Designing a minibinder for a winged helix-turn-helix regulator

A surface that mixes oily side chains with arginines poses a chemical problem: a partner must shield the first from water without stranding the charges of the second. The target here, a winged helix-turn-helix transcriptional regulator from Planctomycetales bacterium ZRK34, offers such a site, mostly on helices. All structures and outcomes below are a model's predictions, plausible but unconfirmed by measurement.

Target sequence: MTRPIMSDADRADGFRGLSHPLRRKVLSLLAKGDCTVTALQEALNVSQPVLSRHLAVLRETGLVEDRKAGQQRIYRLRRPAVRRLTKWLRQLGA

Starting binder, 84 residues: SAEDERWQARFRELARREERPYRDGLAEGARSGDIAPDVAEAARAFDELRRKLDAGDTRDLRRLRRRFLRGIRSQVAFLEKLLA

The predicted pose of the binder on its target:
């Protein structure tokens, strides 16, 4: 059973993270390995402003994190957050 | 039935405990037109279930519950794939 964070922004943000098809494609790519913003743009064939907006949502929901590596930003999946959301949804669906 | 009542109580708790941002986030995804189909299905079913329960209308709740849970289980399957 997840702790009673169900009523706070962390849970709502997790659902928001999953709501858009493009964000799901980003998550799928990051599940295979960390990606630069450029690699994500090329793989998804989307403009930089569109990708930037969706990455911001994914950061806000806690499903991804980024780090600076030189002049690039590298994104990765936050697997513990994904596991917590999965567990919560399984309990809800039980 | 007792099973139905337990599920309804759990769902009412979910609807009350989730702050408006949670409920609105799910519903906004459904209304955006750019939404994953399973989120859309779950969100529409959630809204309809909430409205009926708020009105004391218990008709058709099993069908709506099945639709909601189908959407939720699809989301779980996606997340499990990310973790595999």
């Amino acid at each position: 059973m997840t702790r009673p964070i169900m009523s706070d922004a962390d849970r709502a943000d997790g659902f928001r993270g999953l709501s858009h098809p493009l964000r799901r494609k980003v998550l799928s790519l990051l599940a295979k390995g960390d990606c630069t913003v450029t690699a994500l743009q090329e793989a998804l064939n989307v403009s930089q402003p569109v990708l930037s907006r969706h990455l911001a949502v994914l950061r806000e929901t806690g499903l991804v994190e980024d780090r600076k590596a030189g002049q690039q930003r590298i994104y990765r999946l936050r697997r513990p957050a994904v596991r917590r959301l999965t567990k919560w949804l399984r309990q809800l669906g039980a | 039935s007792a099973e139905d009542e337990r599920w309804q109580a759990r769902f009412r708790e979910l609807a009350r405990r989730e702050e408006r941002p949670y409920r609105d986030g799910l519903a906004e995804g459904a209304r955006s037109g750019d939404i994953a189909p399973d989120v859309a299905e779950a969100a529409r079913a959630f809204d309809e279930l909430r409205r009926k329960l708020d009105a004391g209308d218990t008709r058709d709740l099993r069908r709506l519950r099945r639709r909601f849970l189908r959407g939720i289980r699809s989301q779980v399957a996606f997340l499990e794939k990310l973790l595999a």

Each mutant is made from the baseline, the best design so far, and compared with it. Substitutions always belong to the binder, and target residues are marked as such.

Problem. In helix 1, R17 grazes target P4, and E18 grazes target R11 and W88. In helix 3, L69 rests on target G93. Are R17H, E18M and L69F predicted to reduce binding?

Solution. No, predicted binding holds, and the baseline stays. H17 meets target D8, M18 packs on target W88, and F69 keeps target G93. These contacts seem to bring no net gain.

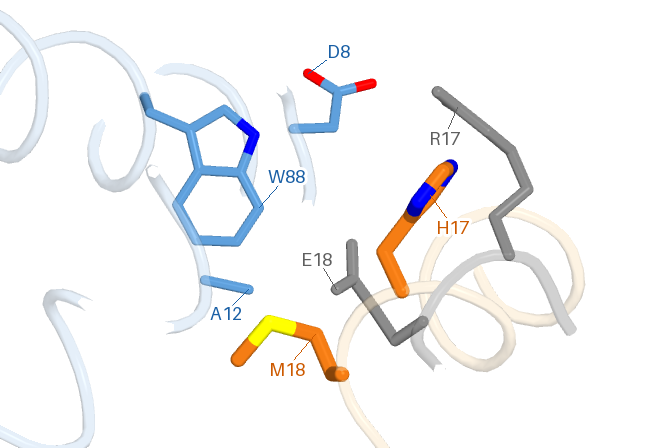
E18M and R17H near target D8, A12 and W88, with the old binder laid onto the new pose, old side chains gray, new ones orange and target residues blue. In every panel, a dashed line is a polar contact in that particular model; some don't hold up in repeat predictions, and the text doesn't count them.

Problem. E19 in helix 1 has no steady contact, while Q75 in helix 3 brushes target F15, L18, R24 and L89. Is modelled binding lower or higher after E19S and Q75L?

Solution. Neither; it is essentially the same, so neither substitution is kept. S19 stays free and L75 packs on target F15 and L18. Binder V39 gains target F15 but binder I72 loses target L92, so the changes may cancel.

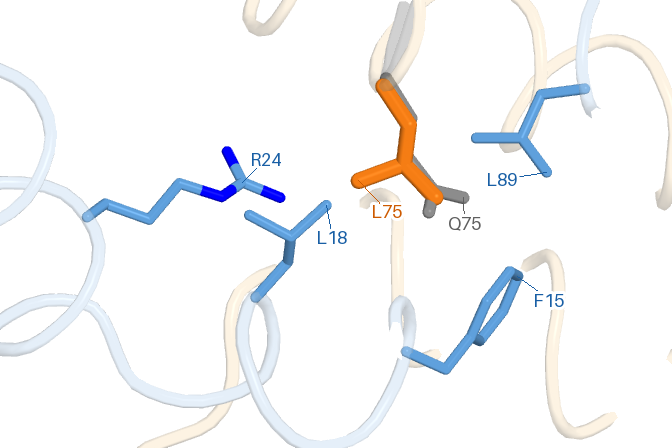
Q75L beside target F15, L18, R24 and L89.

Problem. R10 in helix 1 skims target Q91 and A94, and F68 in helix 3 skims target L92. After R10K and F68L, is the binder predicted to attach better?

Solution. No, about as before, and the baseline stands. K10 hydrogen-bonds to the backbone of target Q91 and A94, while L68 has no lasting contact. Hydrogen bonds that compete with water may add little.

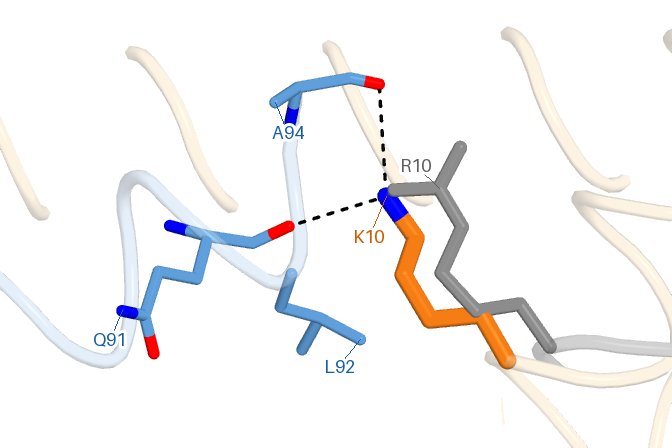
R10K beside target Q91, L92 and A94.

Problem. I72 in helix 3 sits against target F15, L89 and L92, while binder E19 makes no regular contact. Is the E19K, I72F mutant a stronger or weaker predicted binder?

Solution. Weaker, and it is dropped. F72 keeps those partners and adds target G93, and K19 stays free, so the contacts leave the loss unexplained. The ring may crowd the patch, or the added positive charge may suit this arginine-rich target poorly.

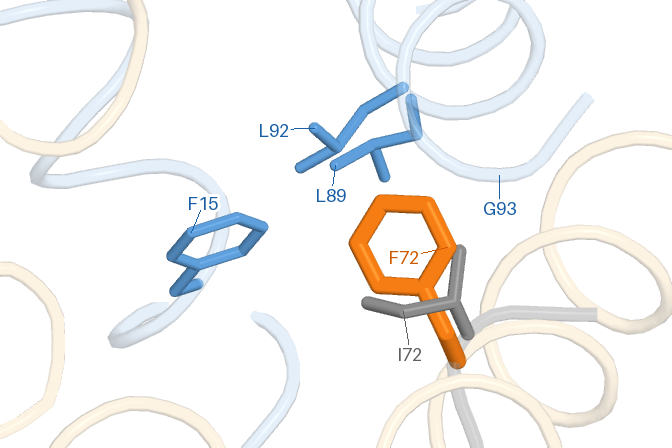
I72F among target F15, L89, L92 and G93.

Problem. L83, at the end of helix 3, lies on target R79, V82 and R83, and binder R17 grazes target P4. Should we expect R17Q and L83I to leave binding intact or change it?

Solution. Leave it intact, the model says, so the baseline remains. Q17 brushes target D8, and I83 holds target V82 and R83 but loses R79. Either hydrophobic shape apparently serves here.

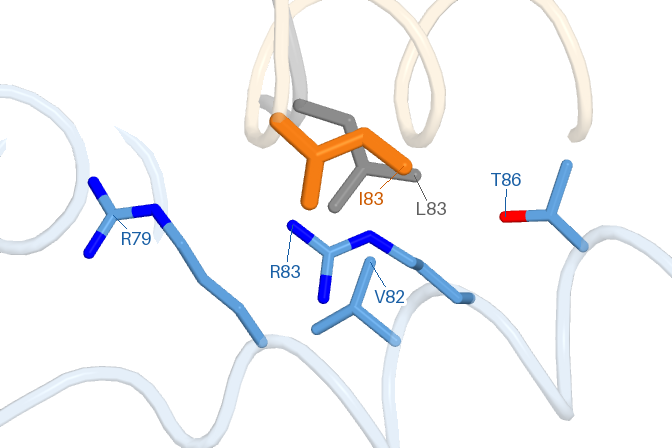
L83I beside target R79, V82, R83 and T86.

Problem. A36 in the binder's loop forms a backbone-to-backbone hydrogen bond with target S19, and binder L83 touches target R79, V82 and R83. Are A36S and L83I predicted to make the binder stickier?

Solution. No, likely unchanged, and neither is adopted. S36 keeps that bond and adds one to the backbone of target L18. I83 again loses target R79, and binder L82 loses target S28. A small polar residue seems acceptable in this loop.

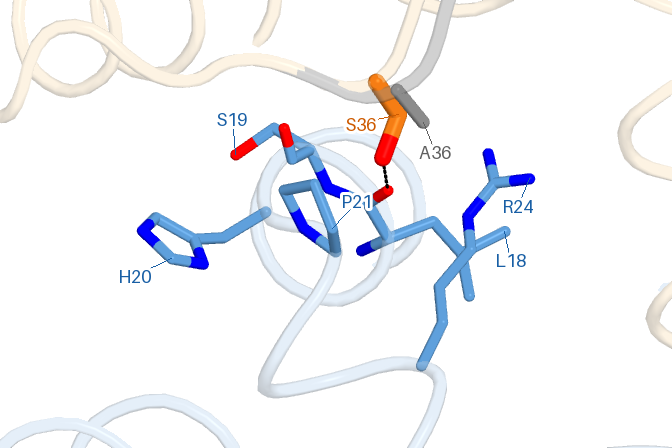
A36S near target L18, S19, H20, P21 and R24.

Problem. Loop residue D34 leans on target H20, and binder I72 on target F15, L89 and L92. Do D34N and I72L reduce computed binding?

Solution. No, it holds, as does the baseline. Both keep their partners, with N34 adding target P21 and L72 adding target A94. Binder W7 also hydrogen-bonds to the backbone of target L92. Leucine probably fits because it matches isoleucine in size and oiliness.

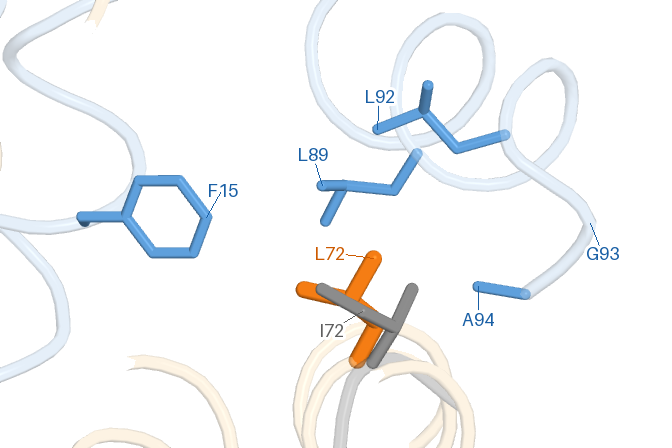
I72L among target F15, L89, L92, G93 and A94.

Problem. L14 in helix 1 covers target W88 and L92, while binder L83 meets target R79, V82 and R83. Is predicted binding lower or higher after L14I and L83I?

Solution. Neither; it is much the same, and the baseline continues. I14 loses target W88, I83 loses target R79, and binder I72 loses target L92. Those contacts appear dispensable.

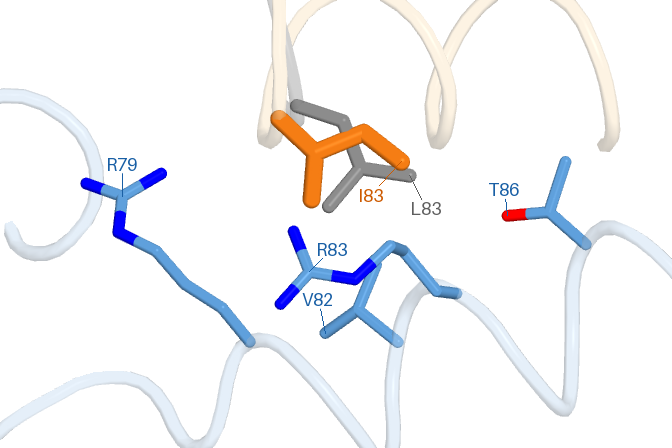
L83I near target R79, V82, R83 and T86.

Problem. In helix 1, P21 just reaches target A12, and G25 has no steady partner. After P21V and G25V, does the modelled binder attach better?

Solution. Yes, it is predicted to attach better, and this mutant becomes the baseline. V21 packs on target A12 and F15, and V25 on target F15, R16 and S19. The valines probably bury more of that aromatic ring, and replacing proline and glycine may steady the helix. Their separate shares are unknown.

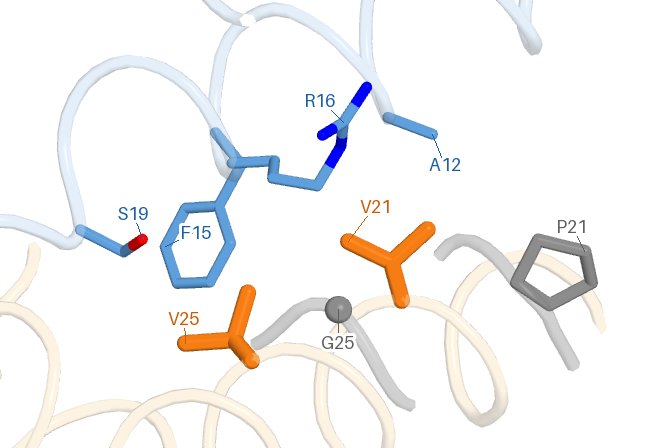
P21V and G25V against target A12, F15, R16 and S19, with the old binder laid onto the new pose.

Problem. Binder E18 now grazes target A12 and W88, and loop residue I35 grazes target S19 and P21. L82 in helix 3 packs on target L27, S28 and A31, and its backbone hydrogen-bonds to target R79. Is the E18R, I35N, L82Y mutant a stronger or weaker predicted binder?

Solution. Weaker, so it is set aside. R18 lies on target W88 and N35 changes little, but Y82 only skims target S28 and A31. Binder L83 trades target R83 for L27, while binder F78 and L79 lose target L27 and V82, respectively. Tyrosine may dislodge this helix end, although the other substitutions could contribute.

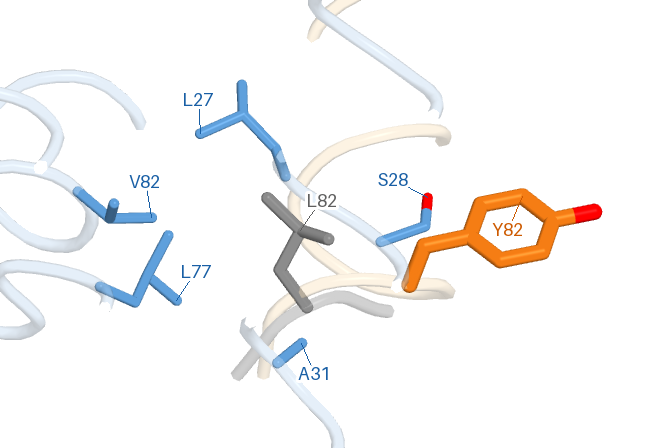
L82Y near target L27, S28, A31, L77 and V82.

Problem. V39 in helix 2 touches target F15, L18 and S19. L79 in helix 3 nestles among target L18, V82, L85 and T86. Should we expect V39L and L79M to leave binding intact or change it?

Solution. Change it, much for the worse in the model, and the baseline stays. M79 keeps its partners, L39 loses target L18, and binder L82 loses target S28. Binder I72 and R73 gain target A94, and binder E80 gains target T86. These shifts hardly explain so large a fall, though longer side chains may strain a snug fit.

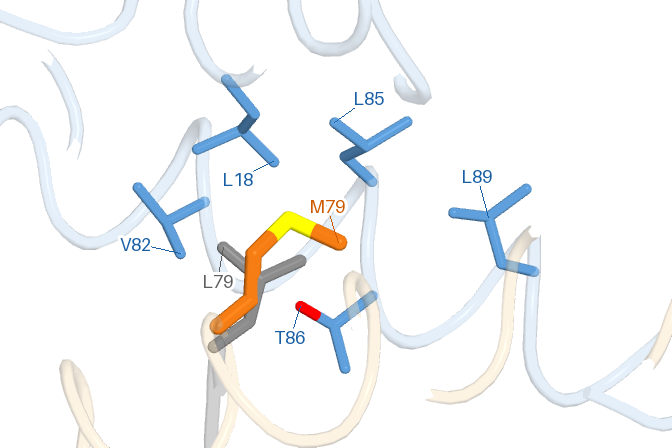
L79M among target L18, V82, L85, T86 and L89.

Problem. Binder R17 now forms a salt bridge with target D8, close to the like charge of target R11. Binder A36 bonds backbone to backbone with target S19. Are R17A and A36W predicted to make the binder stickier?

Solution. No, likely less sticky, and both are discarded. A17 touches target D8 without a salt bridge, and W36 lies on target R24, giving up the backbone bond. Either loss could matter; the indole may be too large for the loop's close approach.

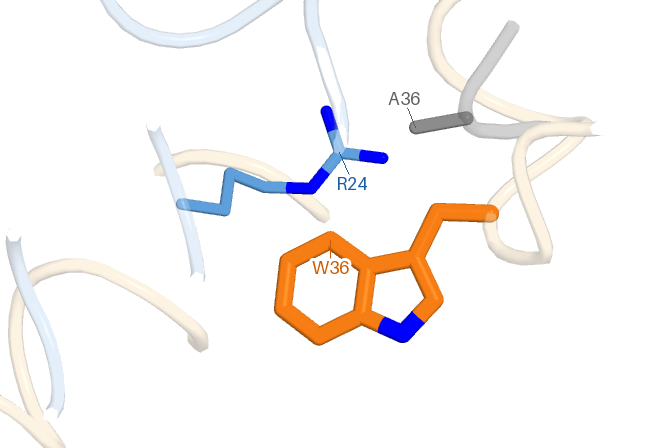
A36W beside target R24, with the old binder laid onto the new pose.

Problem. E28 in helix 1 forms a salt bridge with target R23, and binder D34 rests on target H20. Do E28D and D34H reduce predicted binding?

Solution. No, it holds, and the baseline is unchanged. H34 keeps target H20, the shorter D28 loses the bridge, and binder V21 loses target A12. That ion pair seems to contribute little.

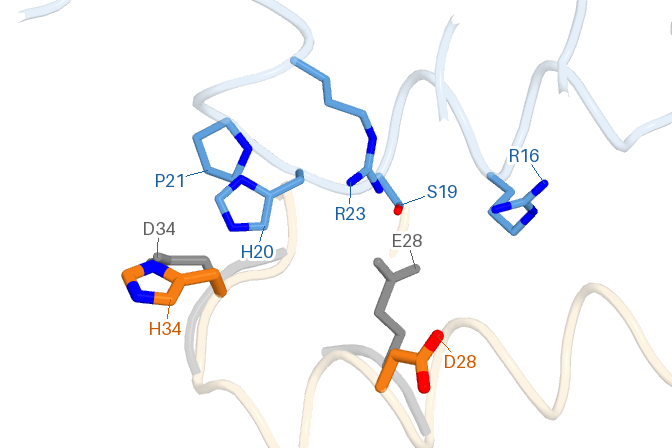
D34H and E28D near target R16, S19, H20, P21 and R23.

Problem. Binder R10 now hydrogen-bonds to the backbone of target A94, while binder R31 and F68 lack steady contacts. Is computed binding lower or higher after R10E, R31A and F68Y?

Solution. Higher, and all three pass into the baseline. E10 and A31 have no stable partners, and Y68 only brushes target L92, so contacts do not explain the gain. Shedding positive charge may help against a basic target, but no substitution is isolated.

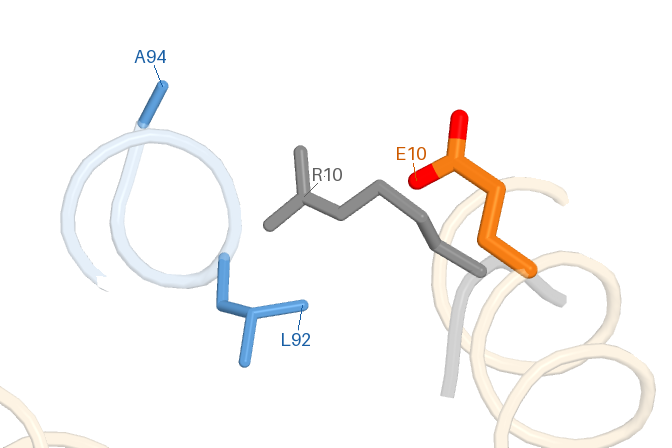
R10E near target L92 and A94.

Problem. In helix 1, E10 has no steady partner and Y22 packs on target F15. After E10R and Y22F, is the binder predicted to attach better?

Solution. Yes, it attaches better in the model, and this is the new baseline. The restored R10 grazes target A94, and F22 covers target F15 and L92. Binder E18 gains a hydrogen bond to target W88, binder V21 packs on that tryptophan, and binder E28 packs on target R16. Losing the hydroxyl may suit this oily patch, though R10 could contribute. Gains accompany both directions of change at position 10, suggesting its charge is not decisive.

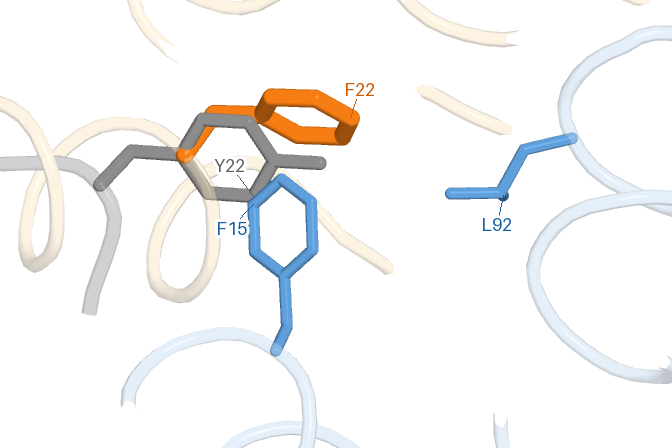
Y22F against target F15 and L92.

Problem. Binder E18 packs on and hydrogen-bonds to target W88, near the like charge of target D8. Binder F22 covers target F15 and L92, and binder L69 covers target G93. Is the E18N, F22M, L69D mutant a stronger or weaker predicted binder?

Solution. Weaker, and it goes no further. N18 only skims target W88 and L92, M22 keeps just target F15, and D69 grazes target G93 and A94. Binder V21 loses target W88, and binder R73 loses a hydrogen bond to the backbone of target G93. Thinner coverage of this hydrophobic region is a plausible shared cause.

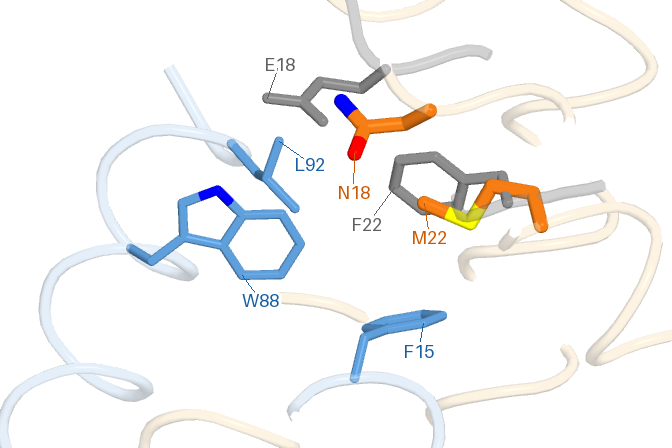
E18N and F22M near target F15, W88 and L92.

Problem. Loop residue I35 brushes target S19 and P21, while F78 in helix 3 spans target L18, R24 and L27. Should we expect I35L and F78L to leave binding intact or change it?

Solution. Leave it intact, by prediction, so the baseline stays. L35 settles on target S19, and L78 keeps only target R24. The ring may be dispensable, or the loop contact may compensate.

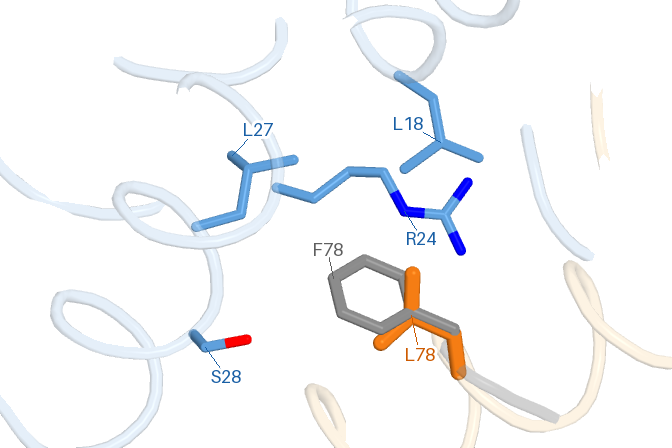
F78L beside target L18, R24, L27 and S28.

Problem. Binder I35 skims target S19 and P21, binder A36 shares a backbone hydrogen bond with target S19, and binder L69 lies on target G93. Are I35V, A36P and L69E predicted to make the binder stickier?

Solution. No, likely less sticky, and none is kept. V35 changes little and E69 only grazes target G93. P36 touches target S19, H20, P21 and R24 but loses the hydrogen bond, plausibly because proline has no backbone NH. Binder V21, E28 and R73 also lose their holds on target W88, R16 and G93, respectively. Both the proline and the new charge are suspects.

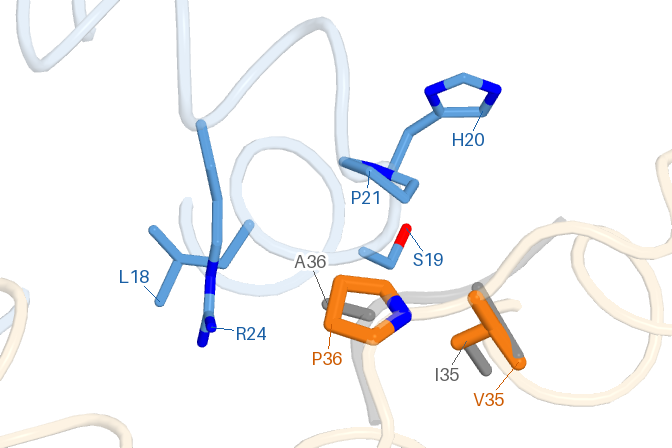
A36P and I35V near target L18, S19, H20, P21 and R24.

Problem. Binder E18 packs on and hydrogen-bonds to target W88, and binder L79 sits among target L18, V82, L85 and T86. Do E18Q and L79F reduce predicted binding?

Solution. Yes, greatly, and the baseline is retained. Q18 has no steady contact, while F79 additionally reaches target G14, L63 and L89, and binder L82 gains target L77. Binder V21, F22 and E28 lose target W88, L92 and R16, respectively. The ring may wedge into the pocket and shift helix 1, although E18Q could share the blame.

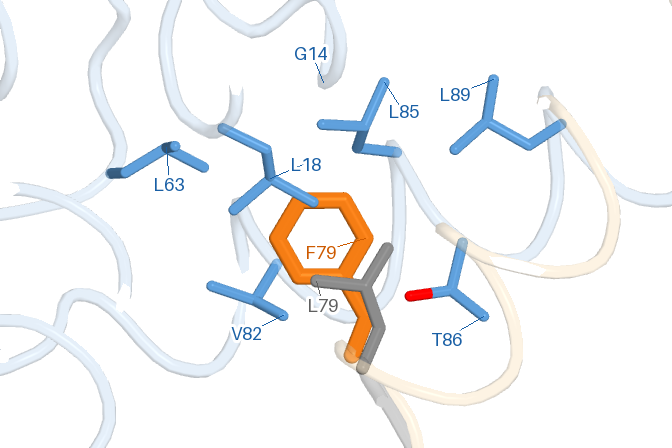
L79F among target G14, L18, L63, V82, L85, T86 and L89.

The best design carries P21V, Y22F, G25V, R31A and F68Y, with R10 restored. It is predicted to bind far better than the start, and its interface is modelled with confidence.

Final binder: SAEDERWQARFRELARREERVFRDVLAEGAASGDIAPDVAEAARAFDELRRKLDAGDTRDLRRLRRRYLRGIRSQVAFLEKLLA

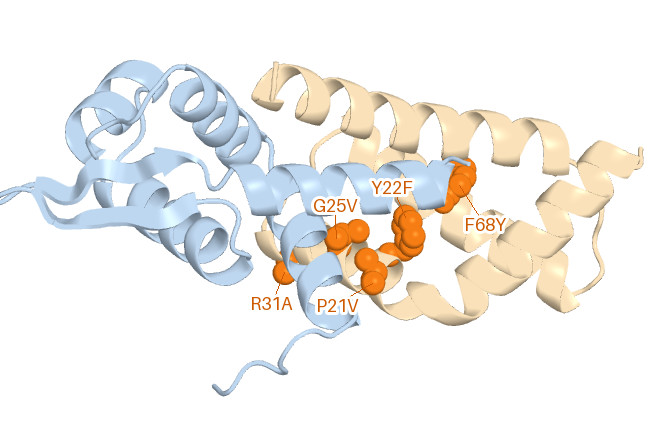
The final complex, with the target pale blue, the binder pale orange and side chains that differ from the start as orange spheres.

For this target, the predictions favor closely fitted hydrophobic side chains. On binder helix 1, V21, F22 and V25 surround target F15, with V39 joining from helix 2. On helix 3, they favor isoleucine or leucine at 72 against target L89 and L92, leucine at 79 in the pocket by target L18 and L85, and leucine at 82 over target L27. Position 83 accepts leucine or isoleucine.

They also favor alanine or serine at binder position 36, preserving the backbone bond to target S19. Binder E18 and Y68 supply hydrogen bonds to target W88 and the L92 backbone, while binder D38 and E80 pair with target R24 and R90, though those salt bridges are never varied.

The predictions argue against aromatic bulk at binder positions 72 and 82, tryptophan or proline at 36, and acids at 69. The largest predicted losses come in the mutants that replace L79. Each of these warnings rests on combined substitutions, so individual blame remains an inference.